The target is a bacterial decaprenylphosphoryl-2-keto-beta-D-erythro-pentose reductase. The site lies toward its C terminus, where helices and loops present a largely hydrophobic surface, rich in aromatic side chains, with a few basic residues.

Target sequence: MRVLVIGATSSVAGGVIRQWADRGATLFLVGRDESRLQAISEQYNDNVSGTYSYDFSDVDQASPMVDEARAALGQIDCVLLAQGYLPEQIETEDSYELASHTIDSNFTWVIAQIIPLVQLLVEQNHGSIGVITSVAGDRGRPRNYTYGAAKGGLSLYLQGLRSRLWSTPVDVITFKLGPVDTPMTASHEKNFSFSTVEQVAGCIVKAFDKPRGREVYVPGYWCWVLAVVRIMPEWLFQRLKFLSAR

The starting design is a 67-residue minibinder that meets this surface with two helices: SEEKAELLQLMEMHQEMLEELMEIYEEEKEAGTEESEEHMKQTLMVAGVMIFQMRIMEKMLEALENQ

Folding the sequences together gives this model.
Amino acid sequence: MRVLVIGATSSVAGGVIRQWADRGATLFLVGRDESRLQAISEQYNDNVSGTYSYDFSDVDQASPMVDEARAALGQIDCVLLAQGYLPEQIETEDSYELASHTIDSNFTWVIAQIIPLVQLLVEQNHGSIGVITSVAGDRGRPRNYTYGAAKGGLSLYLQGLRSRLWSTPVDVITFKLGPVDTPMTASHEKNFSFSTVEQVAGCIVKAFDKPRGREVYVPGYWCWVLAVVRIMPEWLFQRLKFLSAR
Amino acid sequence: SEEKAELLQLMEMHQEMLEELMEIYEEEKEAGTEESEEHMKQTLMVAGVMIFQMRIMEKMLEALENQ
């Protein structure tokens, strides 16, 4: 199994990489931090066929990156896009620069990668592309609506792409993650809704084992919570402190 | 067991939300406004979905405990 991981230095990606390496997968790793990519490559030396580091804001590098992944792997079976950026919401309210960076890094720069990846997978007539989004994109909340807007837009984009590719063997999988206990969320107050990296990675790997075009809530019980939240009338939403409080 | 612990936590969150929904329902009932009748219906609809989900979660918990 030959796999491409973009955002390879994220904690969730680390869990997925470990499980795929344990299965003997051949990996190509992409991220922004060259030294961290090299550390992962050395840790999984028998599995990693190459790495590519670049600033994802340089959208013109997405096509060369995909070309190098193809050259190293040959045919690509699975692609995971695991990158994300979660700022403090308050900081995005007074800074257009931080708000636009949040939207770009979680949405528009990801599209720059998806386009050449879809072209490759369609040419192969084979493969699965899985993209990490968030439950935060299902309904806006005061604590994270800038991030939620970006991830919600990405989820919507993937719905359309999945429909476009429905008659092909190329599968588009959307991973809507709930809160995960990671270094990125270490400063957040932890509650019963936070999942471990290992739980999340296990769900993602399991979804790729039976690749069908779909949206997957991670963990799966989040679909029940968001089904209620999405149908909730505005006046009622605003009365529920767990949802509408900052 | 980790799966069981997460299910129990989610069931507790549903219970707390249901309690809050019932308080809102009673407040709307006492208000007696033209809007309050529609708000009562909407609150019961949401509570009904959550009660249905709670029953499913109870069956999933039973299955996990029987393994």
């Amino acid at each position: 199994m030959r796999v491409l991981v973009i955002g390879a230095t994220s904690s969730v990606a680390g869990g997925v990489i470990r499980q795929w390496a344990d299965r003997g997968a051949t990996l190509f790793l992409v991220g922004r931090d060259e030294s961290r990519l090299q550390a992962i490559s050395e840790q999984y030396n028998d599995n990693v066929s190459g790495t590519y580091s670049y600033d994802f804001s340089d959208v013109d590098q997405a096509s060369p990156m995909v070309d190098e992944a193809r050259a190293a792997l040959g045919q690509i079976d699975c692609v995971l896009l695991a990158q994300g950026y979660l700022p403090e919401q308050i900081e995005t309210e007074d800074s257009y620069e931080l708000a636009s960076h949040t939207i770009d890094s979680n949405f528009t720069w990801v599209i720059a990668q998806i386009i050449p990846l879809v072209q490759l997978l369609v040419e192969q007539n084979h493969g699965s592309i899985g993209v990490i989004t968030s439950v935060a994109g299902d309904r806006g909340r005061p604590r994270n609506y800038t991030y939620g807007a970006a991830k919600g837009g990405l989820s919507l984009y993937l719905q359309g792409l999945r429909s476009r590719l429905w008659s092909t063997p190329v599968d588009v999988i959307t991973f809507k993650l709930g809160p995960v206990d990671t270094p990125m969320t270490a400063s957040h107050e932890k509650n019963f809704s936070f999942s471990t990296v290992e739980q999340v990675a296990g769900c993602i790997v399991k979804a790729f084992d039976k690749p069908r075009g779909r949206e997957v809530y991670v963990p799966g019980y989040w679909c029940w919570v968001l089904a209620v939240v999405r149908i909730m009338p505005e006046w009622l939403f605003q009365r529920l402190k767990f949802l509408s409080a900052r | 067991s980790e799966e069981k612990a997460e299910l129990l936590q989610l069931m507790e969150m549903h219970q707390e939300m249901l309690e809050e929904l019932m308080e809102i329902y009673e407040e709307e009932k006492e208000a007696g406004t033209e809007e309050s009748e529609e708000h009562m219906k909407q609150t019961l609809m949401v509570a009904g979905v959550m009660i249905f989900q709670m029953r499913i979660m109870e069956k999933m918990l039973e299955a996990l405990e029987n393994q």

All structures and binding effects described here are predicted by a model, not measured at the bench.

The first candidate changes E to D at position 6 and H to R at position 39. The binder's E6 hydrogen bonds to target Q199 and rests against Y221, while H39 lies against target W235. The pair scores above the starting design and is carried forward. Both new residues keep the same partners, and R39 even approaches the like charge of target R239, so the contacts do not explain the gain.

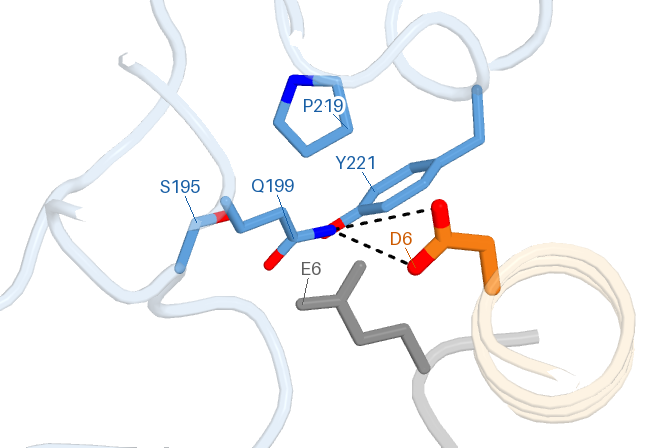
E to D at position 6, with the old side chain in gray, the new one in orange, and target S195, Q199, P219 and Y221 in blue. These views use one predicted model apiece and draw its polar contacts as dashes; some don't hold up in repeat predictions, and the text doesn't count them.

Next come E to Q at position 20 and E to L at position 27. E20 touches target L240, and E27 forms a salt bridge with target R239. This is a poorer predicted binder than the best design so far. Q20 adds contact with target F242, but L27 finds no stable partner, and D6 loses its hydrogen bond to target Q199. The missing salt bridge is a plausible cause, though the mutations are not tested separately.

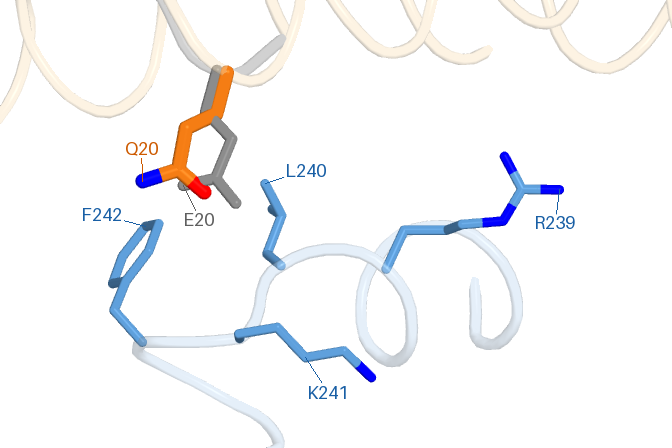
E to Q at position 20, beside target R239, L240, K241 and F242.

E to D at position 2 shortens a side chain that only grazes target Q199. The prediction is essentially unchanged, and E2 stays. D2 makes no lasting contact, so there was probably little to lose.

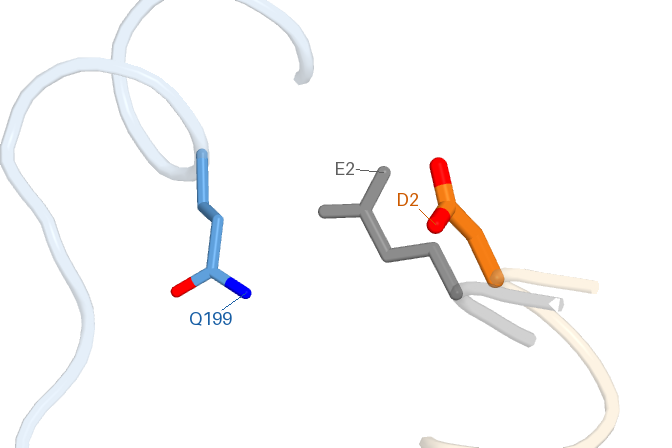
E to D at position 2, with target Q199.

Another candidate pairs L to R at position 21 with R to M at position 39. L21 sits against target L236 and L240, and R39 against target W235. By the model, it is far less likely to bind. It cannot be placed reliably, leaving no new contacts to read. I suspect the cost of putting a charge between two leucines, although M39 may contribute.

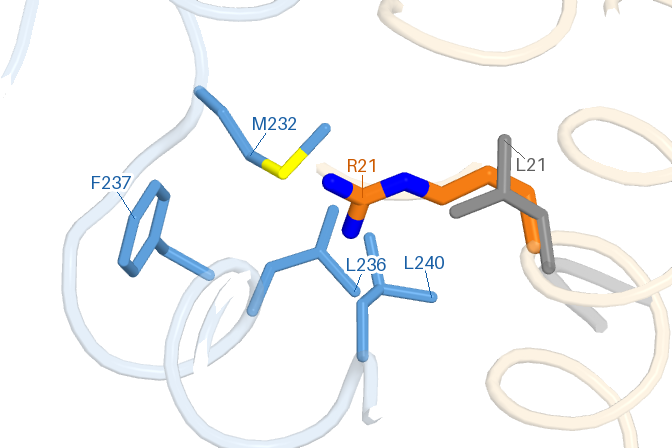
L to R at position 21, overlaid on the earlier design's pose, with target M232, L236, F237 and L240.

On the second helix, Q to I at position 42 comes with Q to M at position 53. Q42 touches target P233 and hydrogen bonds to W235; Q53 lies against target W224 and hydrogen bonds to its backbone. The predicted loss is large, and the model settles on no dependable arrangement. Neither replacement can reproduce glutamine's hydrogen bonds, which may help hold the helix in register on a greasy surface.

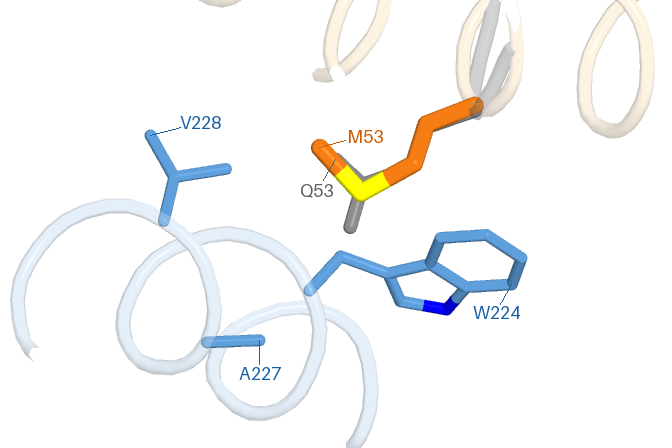
Q to M at position 53, superimposed on the earlier design's pose, with target W224, A227 and V228.

Q to Y at position 42 alters just the residue that meets target P233 and W235. It scores below the best design so far, and its placement is uncertain. Tyrosine can hydrogen bond, but its rigid ring probably fits poorly here or holds the hydroxyl in an unhelpful spot.

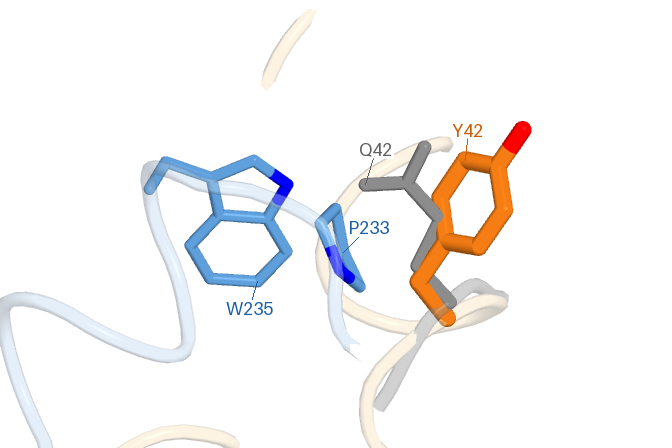
Q to Y at position 42, next to target P233 and W235.

The next mutations are L to V at position 10 and L to E at position 21. L10 contacts target Y221 and W224, while L21 faces target L236 and L240. This candidate is far inferior by the score and has no trustworthy docked position. Both charges tried at position 21 have now accompanied large losses, suggesting that it needs a nonpolar residue, though each came with a second mutation.

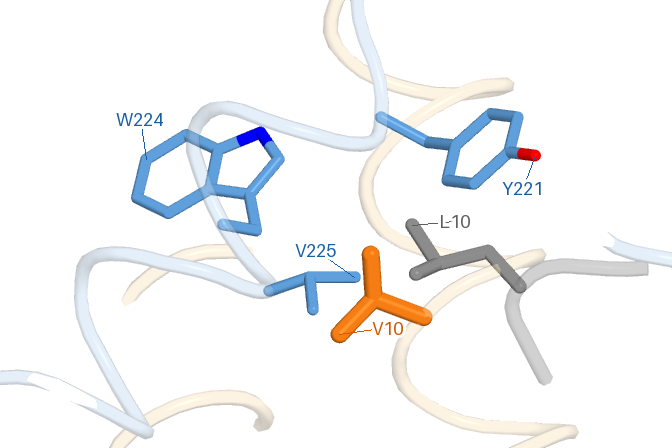
L to V at position 10, among target Y221, W224 and V225.

L to F at position 21 puts an aromatic ring in place of the leucine touching target L236 and L240. The result is a predicted gain, and F21 is kept. It meets the same two leucines, and its larger hydrophobic face presumably fills the space beside them more fully.

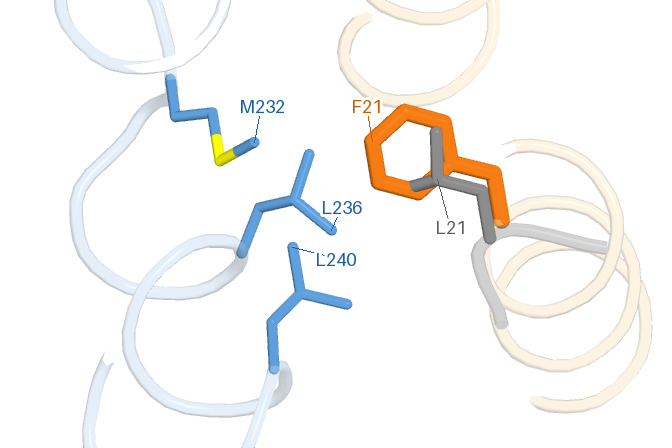
L to F at position 21, with target M232, L236 and L240.

On that background, Q to M at position 9 is combined with L to G at position 10. Q9 rests on target F192, and L10 on target Y221 and W224. This is a better predicted binder, so both mutations go forward. M9 reaches target Y221 as well as F192, G10 only brushes Y221, and the binder's D6 gains hydrogen bonds to the backbone of target G220 and Y221. Glycine usually costs helix stability, but removing bulk may let this end settle closer; the methionine could equally be responsible.

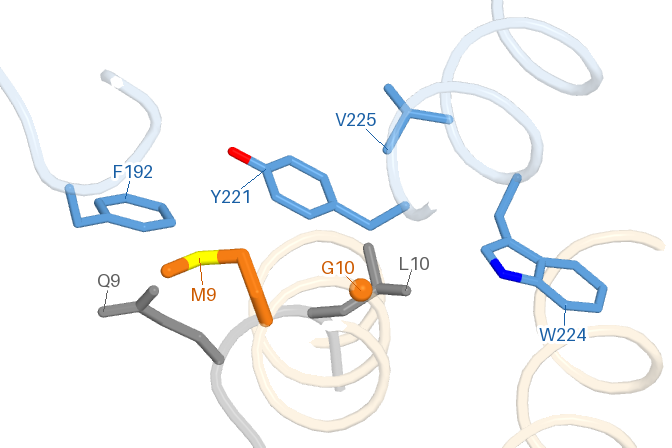
Q to M at position 9 and L to G at position 10, with target F192, Y221, W224 and V225.

Then come E to Y at position 28 and R to V at position 39. E28 makes a salt bridge to target R239, and R39 leans on target W235. The candidate scores far below the best design so far, with no reliable geometry for the complex. Tyrosine cannot replace the charge pair, and valine is short and a poor helix former, so either could be at fault.

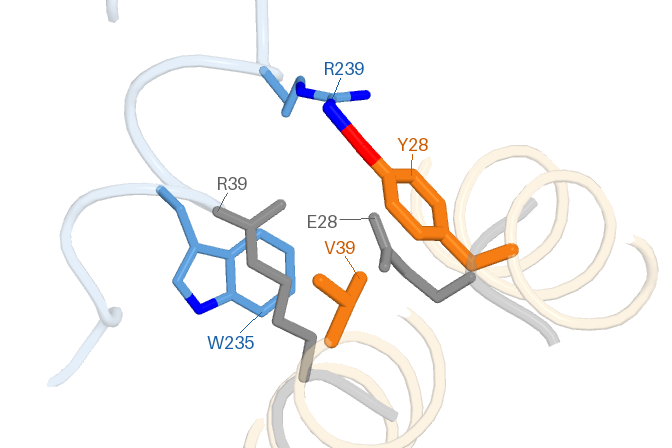
E to Y at position 28 and R to V at position 39, with target W235 and R239.

E to Q at position 27 is tried with Q to M at position 42. E27 pairs with the charge of target R239, while Q42 touches target P233 and hydrogen bonds to W235. A large predicted loss follows. Q27 holds target R239 by only a hydrogen bond, and M42 keeps target P233 but loses W235. The binder's I24 and V49 also part from target W235 and I231, respectively, though E20 gains a hydrogen bond to the backbone of target K241. Disturbing two polar anchors at once seems to loosen the surrounding packing.

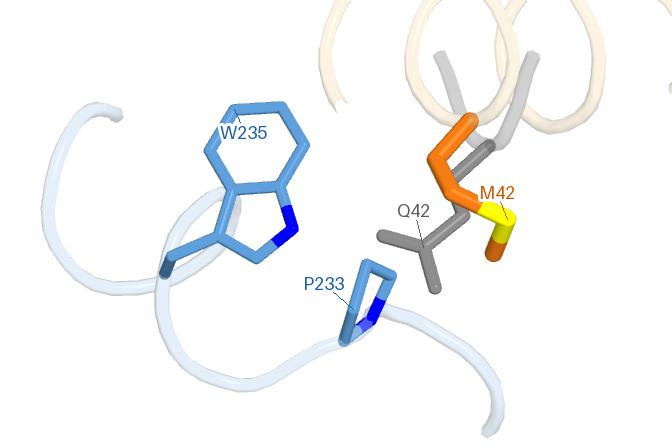
Q to M at position 42, beside target P233 and W235.

The following candidate carries D to F at position 6 and E to K at position 28. D6 hydrogen bonds to the backbone of target G220 and Y221, and E28 bridges to target R239. It is a much poorer predicted binder. F6 lies against target C203, P219 and Y221 without those hydrogen bonds, and K28 touches target W235 but brings a positive charge near R239. A new salt bridge from binder E3 to target K206 apparently cannot make up for the lost polar interactions.

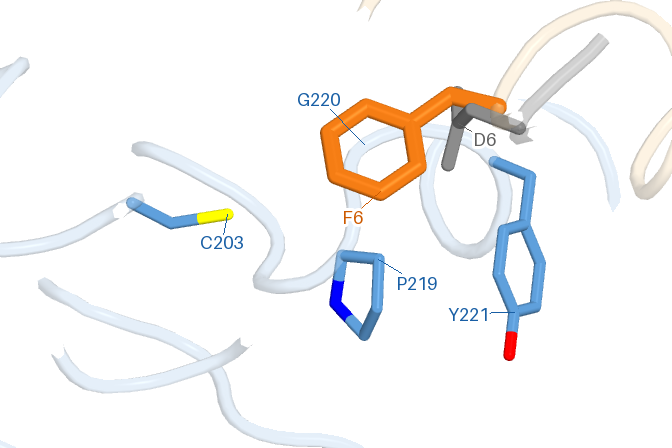
D to F at position 6, with target C203, P219, G220 and Y221.

S to A at position 36 changes a residue with no consistent target contact. It scores level with the best design so far and is not adopted. A36 makes no steady contact either, which probably explains the indifference.

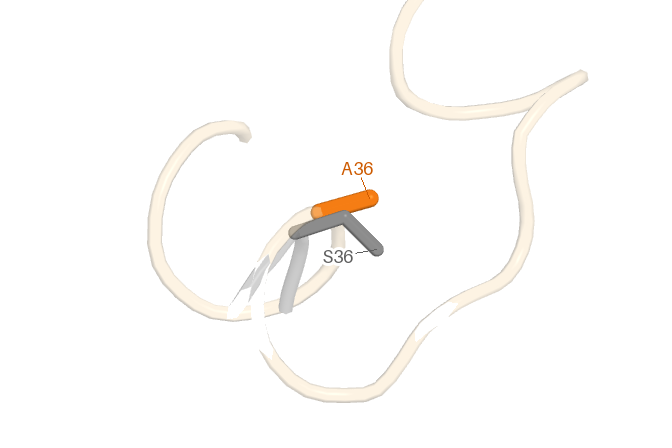
S to A at position 36, with no target residue near enough to draw.

T to I at position 43 arrives with Q to E at position 53. T43 just skims target W235 and L236, while Q53 contacts target W224 and hydrogen bonds to its backbone. The model finds this candidate more likely to bind, and both mutations are retained. I43 now packs properly against target W235 and L236, although binder V46 loses touch with L236. E53 stays on target W224 without the hydrogen bond. Fuller hydrophobic packing at position 43 is the likelier source of the gain, but the pair cannot be disentangled.

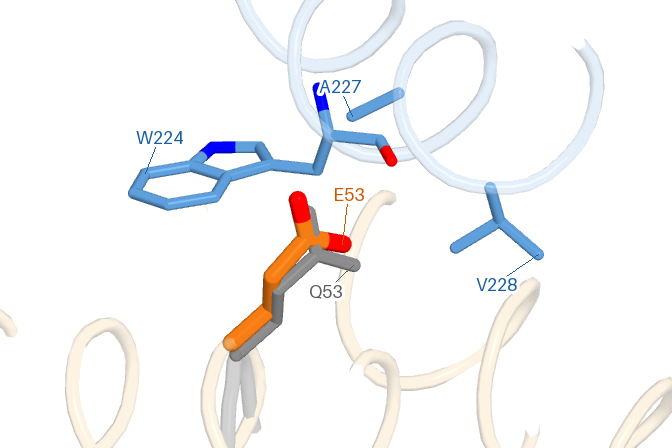
Q to E at position 53, with target W224, A227 and V228.

Q to E at position 42 is paired with E to Q at position 58. Q42 engages target P233 and W235, whereas E58 has no regular partner. There is no clear predicted gain or loss, and neither mutation is kept. E42 preserves both the packing and the hydrogen bond, and Q58 stays out of the interface. Shape and a hydrogen bond acceptor appear to matter more than charge at position 42.

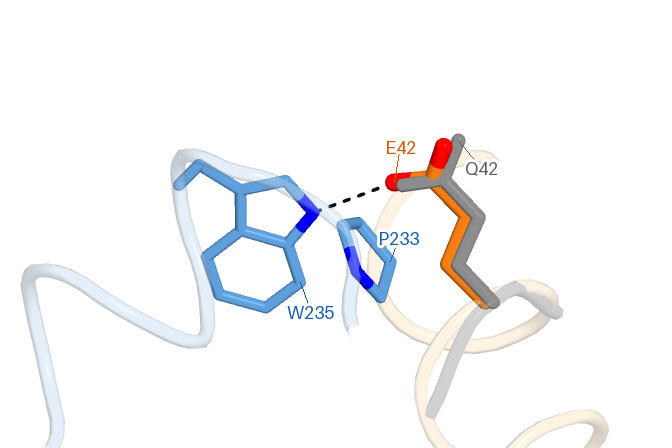
Q to E at position 42, with target P233 and W235.

The best design overall carries D6, M9, G10, F21, R39, I43 and E53. It scores far above the start, and its interface is predicted with confidence.

Final sequence: SEEKADLLMGMEMHQEMLEEFMEIYEEEKEAGTEESEERMKQILMVAGVMIFEMRIMEKMLEALENQ

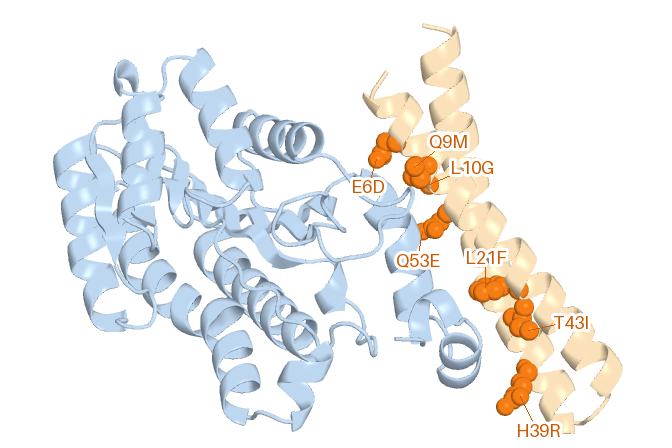
The whole final complex, with the target in pale blue, the binder in pale orange, and side chains that differ from the start as orange spheres.

The predictions favor a broad hydrophobic face held by a few polar anchors. Binder positions 21, 24 and 43 suit substantial nonpolar side chains against the target patch of M232, W235, L236 and L240, with phenylalanine at 21 the only gain isolated to one mutation. The binder's M9 and M13 cover target F192 and Y221, with room for glycine at position 10, while H14, E53, I56, M57 and M60 gather around target W224, although most of these were never varied.

For anchors, the model prefers aspartate at position 6 against the backbone of target G220 and Y221, glutamates at 27 and 28 facing target R239, and glutamine or glutamate at 42 to hydrogen bond with target W235, on which the binder's R39 also rests. It disfavors tyrosine at 42 and, judging from paired mutations, a charge at 21, nonpolar replacements for the anchors or for R39, and loss of either acid facing target R239.